# Shaping a helical minibinder for charged multivesicular body protein 3

Our target is charged multivesicular body protein 3 from Tritrichomonas foetus, or possibly one domain of it. The site is a long, mostly helical surface, with a methionine-rich stretch near the N-terminus, an acidic middle and a hydrophobic patch beyond.

Here is the target: MMNQVVRLPEVQATMCKLQQEMQKSGIAQEMMDDAMDAIDDTEPEDQELATKLIYNQIVGEINKAGTKQIEPIPIDPTEIQENPELVKLAAS

And here is our starting binder, 91 residues forming two helices: SRARRRAGKRKALLVIEELLTAMSNFLLSALDSMKSYLEREVVELEAAGSDESLAIARIYKNYISQLESMRSIVISRRDKNVAKINRKMAE

Here is the predicted structure of the unmutated complex.
């Protein structure tokens, strides 16, 4: 009896956390279509860097939900500053 | 060239697909583990049979139903993402 009463708040907290992870997954799905269009607009030599930028945008939205922290991929800013499409993508 | 552009696009799509699939699979594992835990607790609570234990078992059964609904949504999202990405890679 006592163990079950103590566990109920922990169960409730875990259910809340799982619902937050559900929201995070839904946001990441919505961003995928935008990512596909951005990759299509990028020159082939820049597409790996564009992928890293898009990955980091998705990771940023996931991390805003606050329950799990995924490390972004490091990007050298000098690799993007001379390409207007990449500067625009990074600002999104 | 056109061939090089398609190869770079496919690589980019695979990275995004791997991230989204890994997130879905992690979430599915967490949902399954929590459901299994609650199912075991319901068995013990119903065996105990007190009014308090049965009330908690009813709460856990409601959570199990929620976990099943969440699992169905995650699977549907994952399958749609994979199908969408495969279609784009075929273009």
């Amino acid at each position: 009896m006592m163990n079950q009463v103590v566990r109920l708040p922990e169960v409730q907290a875990t259910m809340c956390k799982l619902q937050q992870e559900m929201q995070k997954s839904g946001i990441a799905q919505e961003m995928m279509d935008d990512a596909m269009d951005a990759i299509d607009d990028t020159e082939p030599e820049d597409q790996e860097l564009a992928t890293k930028l898009i990955y980091n945008q998705i990771v940023g939205e996931i991390n805003k939900a606050g329950t799990k922290q995924i490390e972004p991929i490091p990007i050298d800013p000098t690799e993007i500053q001379e390409n207007p499409e990449l500067v625009k993508l990074a600002a999104s | 060239s056109r061939a090089r552009r398609r190869a770079g696009k496919r690589k980019a799509l695979l990275v995004i697909e791997e991230l989204l699939t890994a997130m879905s699979n992690f979430l599915l594992s967490a949902l399954d583990s929590m459901k299994s835990y609650l199912e075991r607790e319901v068995v013990e609570l119903e065996a105990a049979g007190s009014d308090e234990s049965l009330a908690i078992a009813r709460i856990y059964k409601n959570y199990i139903s929620q976990l099943e609904s969440m699992r169905s949504i995650v699977i549907s999202r994952r399958d749609k993402n994979v199908a969408k990405i495969n279609r784009k890679m075929a273009e």

Every structure and outcome we discuss is computed, and no binding has been measured. Each mutant is made from, and compared with, the best design so far, which we call the template.

## The acidic middle and its neighbours

We begin with A12Y and K84T. On the binder's first helix, A12 rests against target I39 and T51. On the second, K84 touches target M32 and forms a salt bridge with D33.

The pair is predicted to be helpful and becomes our template. The tyrosine spreads across target E48, T51, K52 and I73, while the threonine meets M32 and M36. Broader packing may outweigh the lost salt bridge, though we cannot credit either mutation alone.

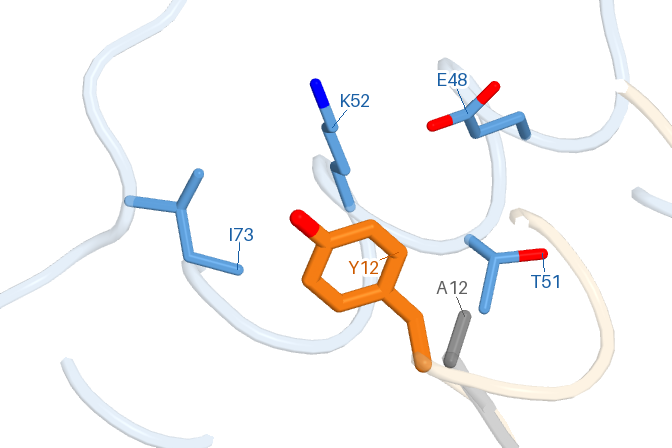
A12Y, with the old binder laid onto the new pose, showing the old side chain in gray, the new one in orange, and target E48, T51, K52 and I73 in blue. Each close-up shows one of several predicted models, with close polar atoms joined by dashes; some don't hold up in repeat predictions, and the text doesn't count them.

Now take L13Y and Q66N. The leucine lies against target M36 and T51, and the glutamine hydrogen-bonds to target Q19. This mutant is predicted to be harmless, and without a gain we keep the template. The tyrosine holds on to M36 and hydrogen-bonds to target D40, but the shorter asparagine loses Q19. One polar contact may simply replace another.

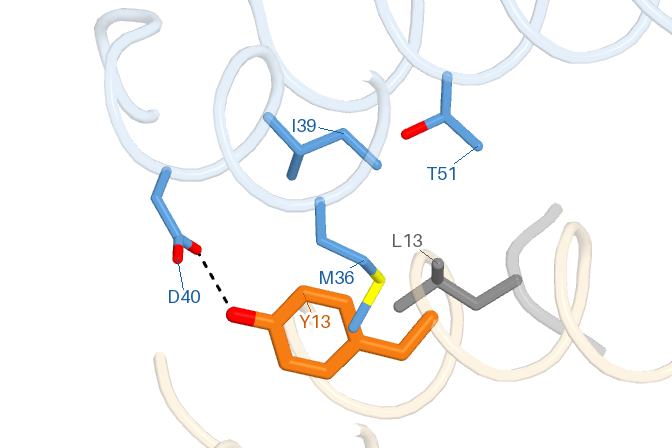
L13Y beside target M36, I39, D40 and T51.

## Along the target's N-terminal stretch

What about I56Y and V74I, where the old side chains touch target Q4 and M22, respectively? The prediction is neutral, so neither is kept. The tyrosine meets target L8 instead, and the isoleucine stays on M22. The added bulk seems to rearrange the packing without improving it.

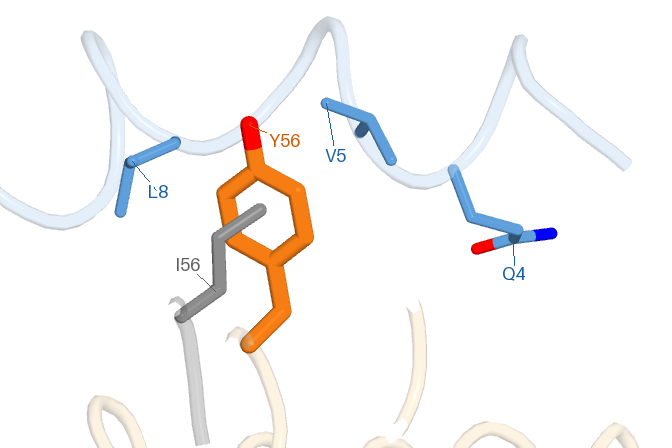
I56Y with target Q4, V5 and L8.

Next come I59Q and Q66E, replacing an isoleucine that sits on target L8 and the glutamine bonded to target Q19. Together they are predicted to be harmless, and the template stands. Both new side chains only graze the target. Since asparagine also gives up the Q19 bond without evident cost, that bond is probably dispensable.

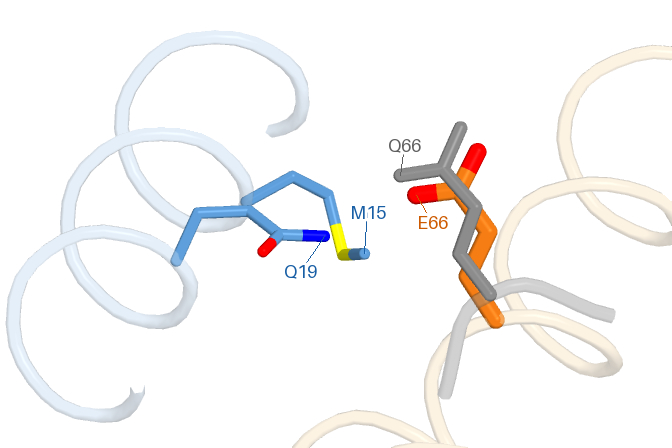
Q66E near target M15 and Q19.

Consider M34L with S50D. The methionine nestles among target V11, T14, M15 and L18, whereas the serine is in a loop with no lasting target contact. The predicted effect is negligible, and we leave both behind. Leucine keeps all those partners except V11, and the aspartate stays clear of the target. A similarly sized hydrophobic residue apparently does the methionine's job.

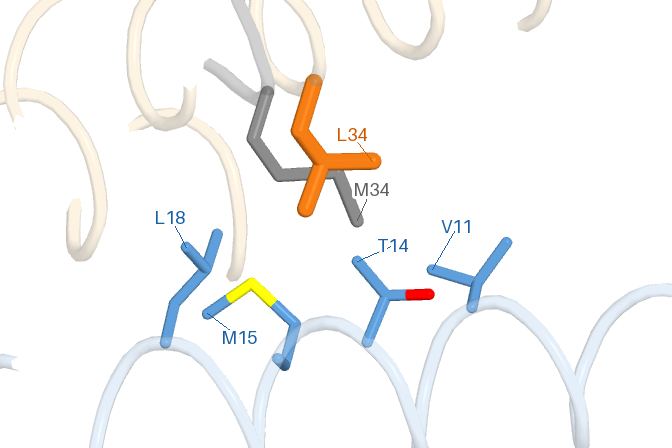
M34L among target V11, T14, M15 and L18.

## The two ends of the interface

K9E and L67Y change a lysine that hydrogen-bonds to target Q47 and a leucine that leans on target M15. This combination is predicted to be very harmful, and we discard it. The glutamate only skims target I39, Q47 and T51. The tyrosine still meets M15, but binder M34 loses target M15 and L18. A negative charge may be unwelcome near the acidic middle, the ring may crowd the hydrophobic packing, or both.

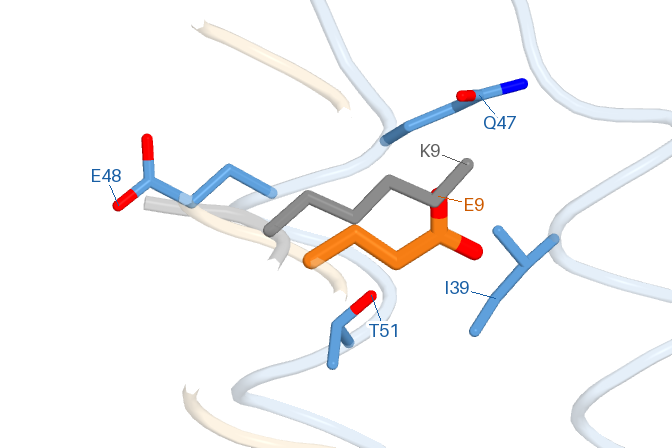
K9E facing target I39, Q47, E48 and T51.

With E52F and Y60F, we put phenylalanines where the binder touches target V5 and V11, respectively. They are predicted to be harmless, leaving the template unchanged. Each ring keeps its predecessor's partner, which suggests that this packing needs neither the glutamate's charge nor the tyrosine's hydroxyl.

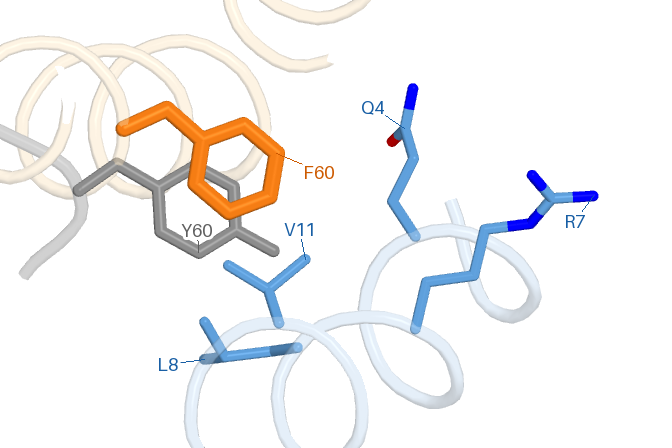
Y60F alongside target Q4, R7, L8 and V11.

We return to the lysine bonded to target Q47 with K9Q, adding L20W at a leucine that touches target M32. The mutant comes out neutral in the prediction and is set aside. Glutamine lies along target Q47 and E48 and hydrogen-bonds to T51, while tryptophan covers target A28, Q29 and M32. Binder Y12 and L13 lose some packing, perhaps cancelling those gains. Position 9 seems able to manage without a positive charge.

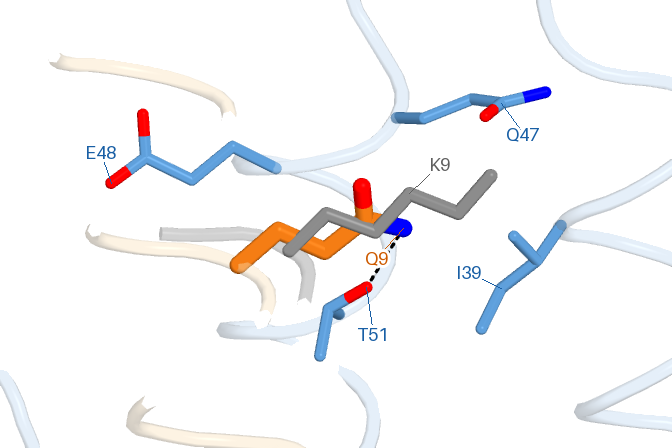
K9Q with target I39, Q47, E48 and T51.

R4D and E44L sit at opposite ends of the binder's first helix, where the old residues just brush target E48 and Q4, respectively. The swaps are predicted to be harmless, and we retain neither. Aspartate remains at the fringe of E48, and leucine finds no stable partner. These positions are probably too peripheral to matter much.

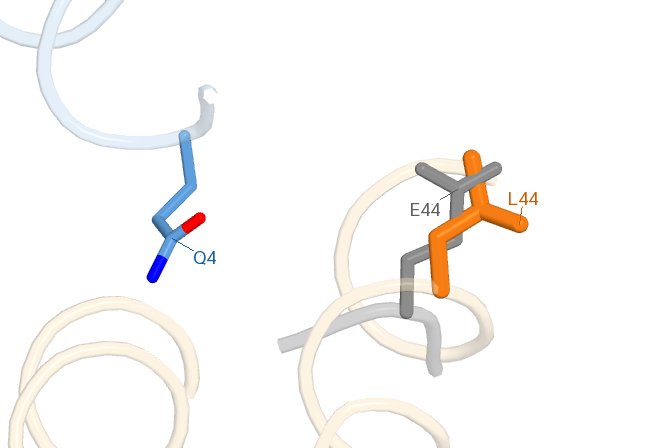
E44L near target Q4.

Suppose we make R5L and Y12V. The arginine rests on target E45, and the tyrosine spans target E48, T51, K52 and I73. Little is predicted to change, so the template stays. Leucine contacts target P44 and E45, and valine keeps T51 and K52. At least in this pairing, a small hydrophobic side chain appears to serve at position 12.

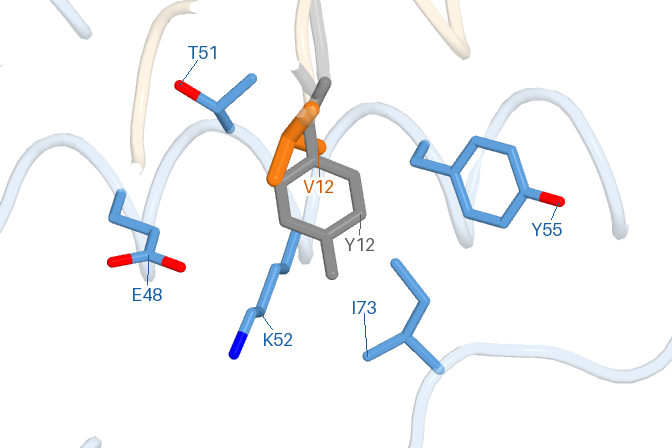
Y12V beside target E48, T51, K52, Y55 and I73.

E52A and Y63L trim a glutamate lying on target V5 and a tyrosine lying on target V11 and M15. The trimming is predicted to be harmless, though it is not carried forward. Alanine has only a glancing contact with target M1. Leucine keeps M15, and binder M70 picks up target L18, so enough hydrophobic coverage probably survives.

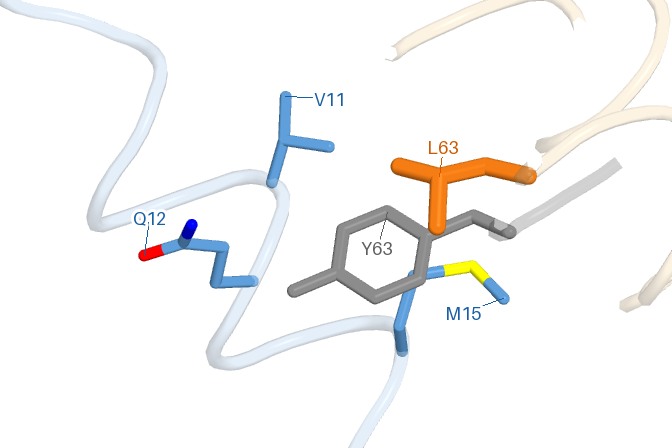
Y63L against target V11, Q12 and M15.

E41D and K80M both alter salt bridges, the glutamate's with target R7 and the lysine's with target D33. Here the predicted result is neutral, and we stay with the template. Aspartate still pairs with R7 and also touches target Q4, while methionine loses D33 and scarcely reaches target Q29. The D33 bridge seems to add little, as is common when water competes for charged groups.

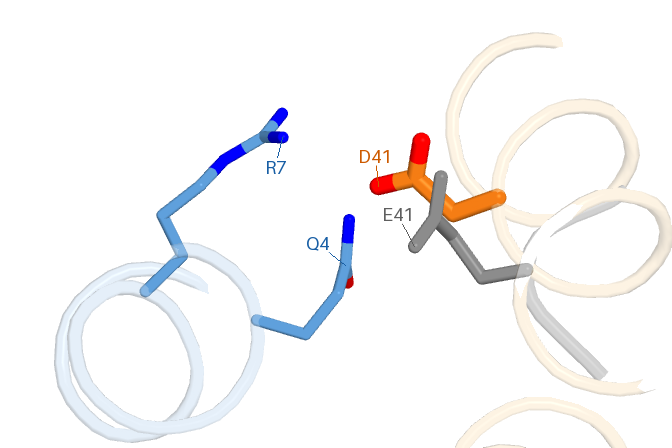
E41D with target Q4 and R7.

## Around target E48 and the methionine-rich stretch

Our next mutant carries G8N and F26I. The glycine is only marginally in touch with target E48, and the phenylalanine has no consistent target partner.

These mutations are predicted to be helpful, and both enter the template. Asparagine lies against E48 and hydrogen-bonds to it, and binder R5 and K9 now touch E48 too. Far away, binder Y60 gains a hydrogen bond to target Q4, while binder E41 loses its salt bridge. A hydrogen-bond donor facing a carboxylate is an appealing explanation. Still, the isoleucine, which stays off the target, could act through the binder's own structure.

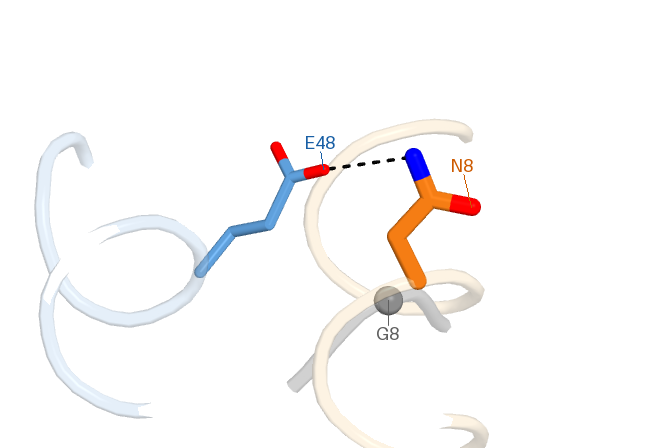
G8N next to target E48.

On this template we try K9S and M34T. The lysine engages target Q47 and E48, and the methionine covers target V11, T14, M15 and L18. The pair is predicted to be harmful and is dropped. Serine hydrogen-bonds to the E48 backbone but loses Q47, and threonine reaches only L18. Because glutamine and leucine are tolerated at these respective positions, the likely trouble is insufficient reach at one or both.

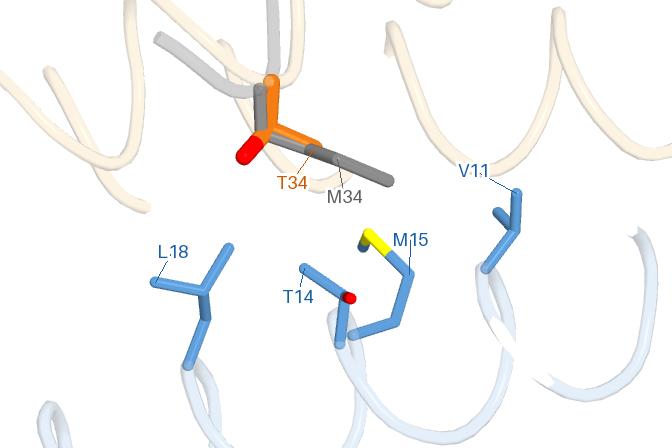
M34T among target V11, T14, M15 and L18.

Y12T replaces the ring lying over target E48, T51, K52 and I73, while T84K restores lysine where threonine touches target M36. We get a harmful prediction and keep the template. The new threonine meets target I39 and T51, and the lysine forms salt bridges with target D33 and D37. Meanwhile, binder R5, N8 and K9 lose contacts around target E45 to E48.

Valine is tolerated at position 12, so size alone is an unlikely explanation. Threonine's polarity may matter, or lysine may suit position 84 poorly despite its salt bridges.

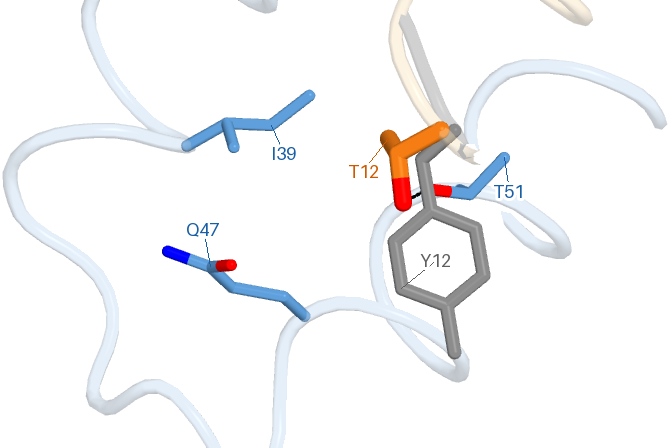
Y12T, with the old binder laid onto the new pose, near target I39, Q47 and T51.

## The hydrophobic face and its polar edge

Now for L31N and E52Q. The leucine sits against target L18, and the glutamate by now only grazes target V5. This mutant is predicted to be harmful, so we pass over it. Glutamine settles on V5, but asparagine has no lasting target contact, and binder Y37 and Y60 lose hydrogen bonds to target R7 and Q4. Since position 52 accepts both alanine and phenylalanine, losing the hydrophobic leucine is the likelier cause.

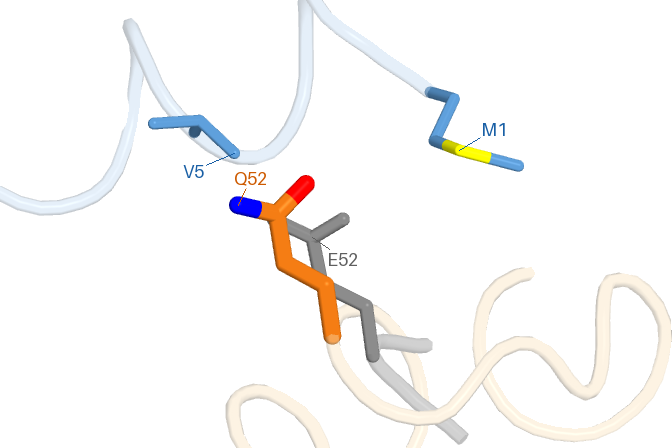
E52Q with target M1 and V5.

What happens with I16F and Y63Q? The isoleucine contacts target Y55 and I58, and the tyrosine contacts target V11 and M15. The predicted effect is harmful, and neither is adopted. Phenylalanine keeps I58 but trades Y55 for target M32 and M36, while glutamine keeps only M15. The tolerated leucine at position 63 also loses V11, so that loss alone explains little. Glutamine's polarity or the ring's altered packing could be responsible.

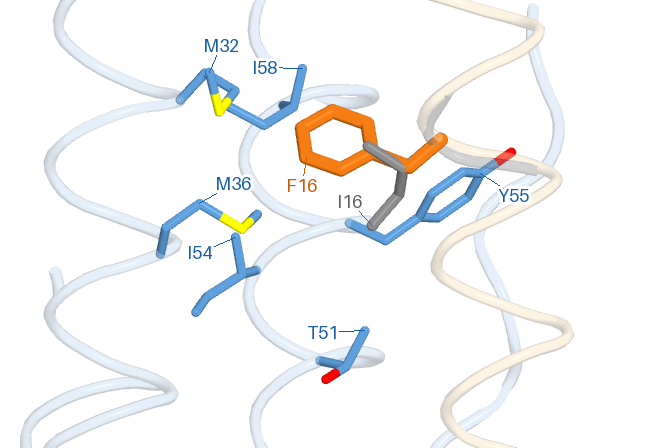
I16F amid target M32, M36, T51, I54, Y55 and I58.

L13V and R77K shorten a leucine touching target T51 and replace an arginine that rests on target Q29 and hydrogen-bonds to S25 and the M22 backbone. Together they are predicted to be strongly harmful, and the template is retained.

Valine touches target M36 instead. Lysine keeps Q29 but makes neither hydrogen bond, and binder K88 loses its salt bridge with target D40. Arginine's broad guanidinium group can bridge acceptors in a way that lysine's amine may not reproduce. Valine, less at home in a helix than leucine or the tolerated tyrosine, may share the blame.

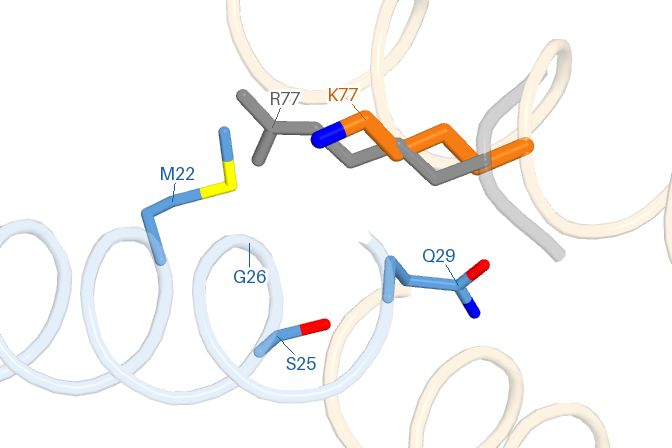
R77K beside target M22, S25, G26 and Q29.

## The interface as a whole

The best design is the template carrying A12Y, K84T, G8N and F26I. It is predicted to be far better than the start, with a confidently modelled interface.

Its sequence is: SRARRRANKRKYLLVIEELLTAMSNILLSALDSMKSYLEREVVELEAAGSDESLAIARIYKNYISQLESMRSIVISRRDKNVATINRKMAE

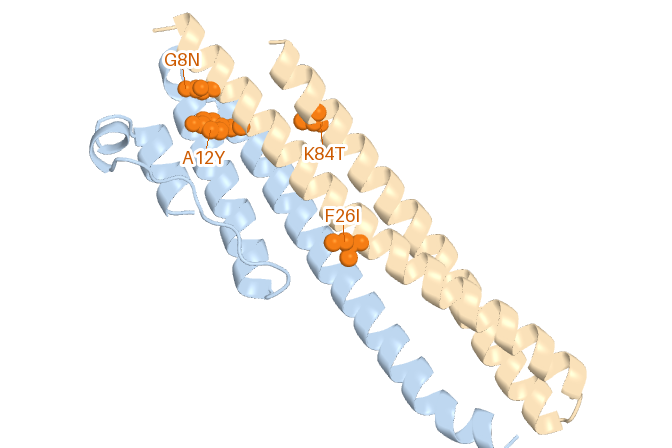
The final complex, with the target in pale blue, the binder in pale orange and side chains that differ from the start as orange spheres.

So what does this target want? The predictions favor a long hydrophobic face, with binder L31, M34, Y63 and L67 covering the target from V11 to L18, and binder I16 on target Y55 and I58. Leucine can stand in at 34 or 63. They also favor arginine at binder position 77, hydrogen-bonding to target S25 and the M22 backbone.

Around target Q47 to K52, the favored binder has asparagine at 8, a long polar residue such as lysine or glutamine at 9, and tyrosine or valine at 12. Threonine at 84 and isoleucine at 26 accompany the gains, while binder positions 4, 44, 52 and 66 look permissive.

Because the mutations come in pairs, each warning is an inference. The predictions lean against a negative charge or a short side chain at binder position 9, small polar residues at 12, 31 or 34, glutamine at 63, aromatic rings at 16 or 67, valine at 13, and lysine at 77 or 84.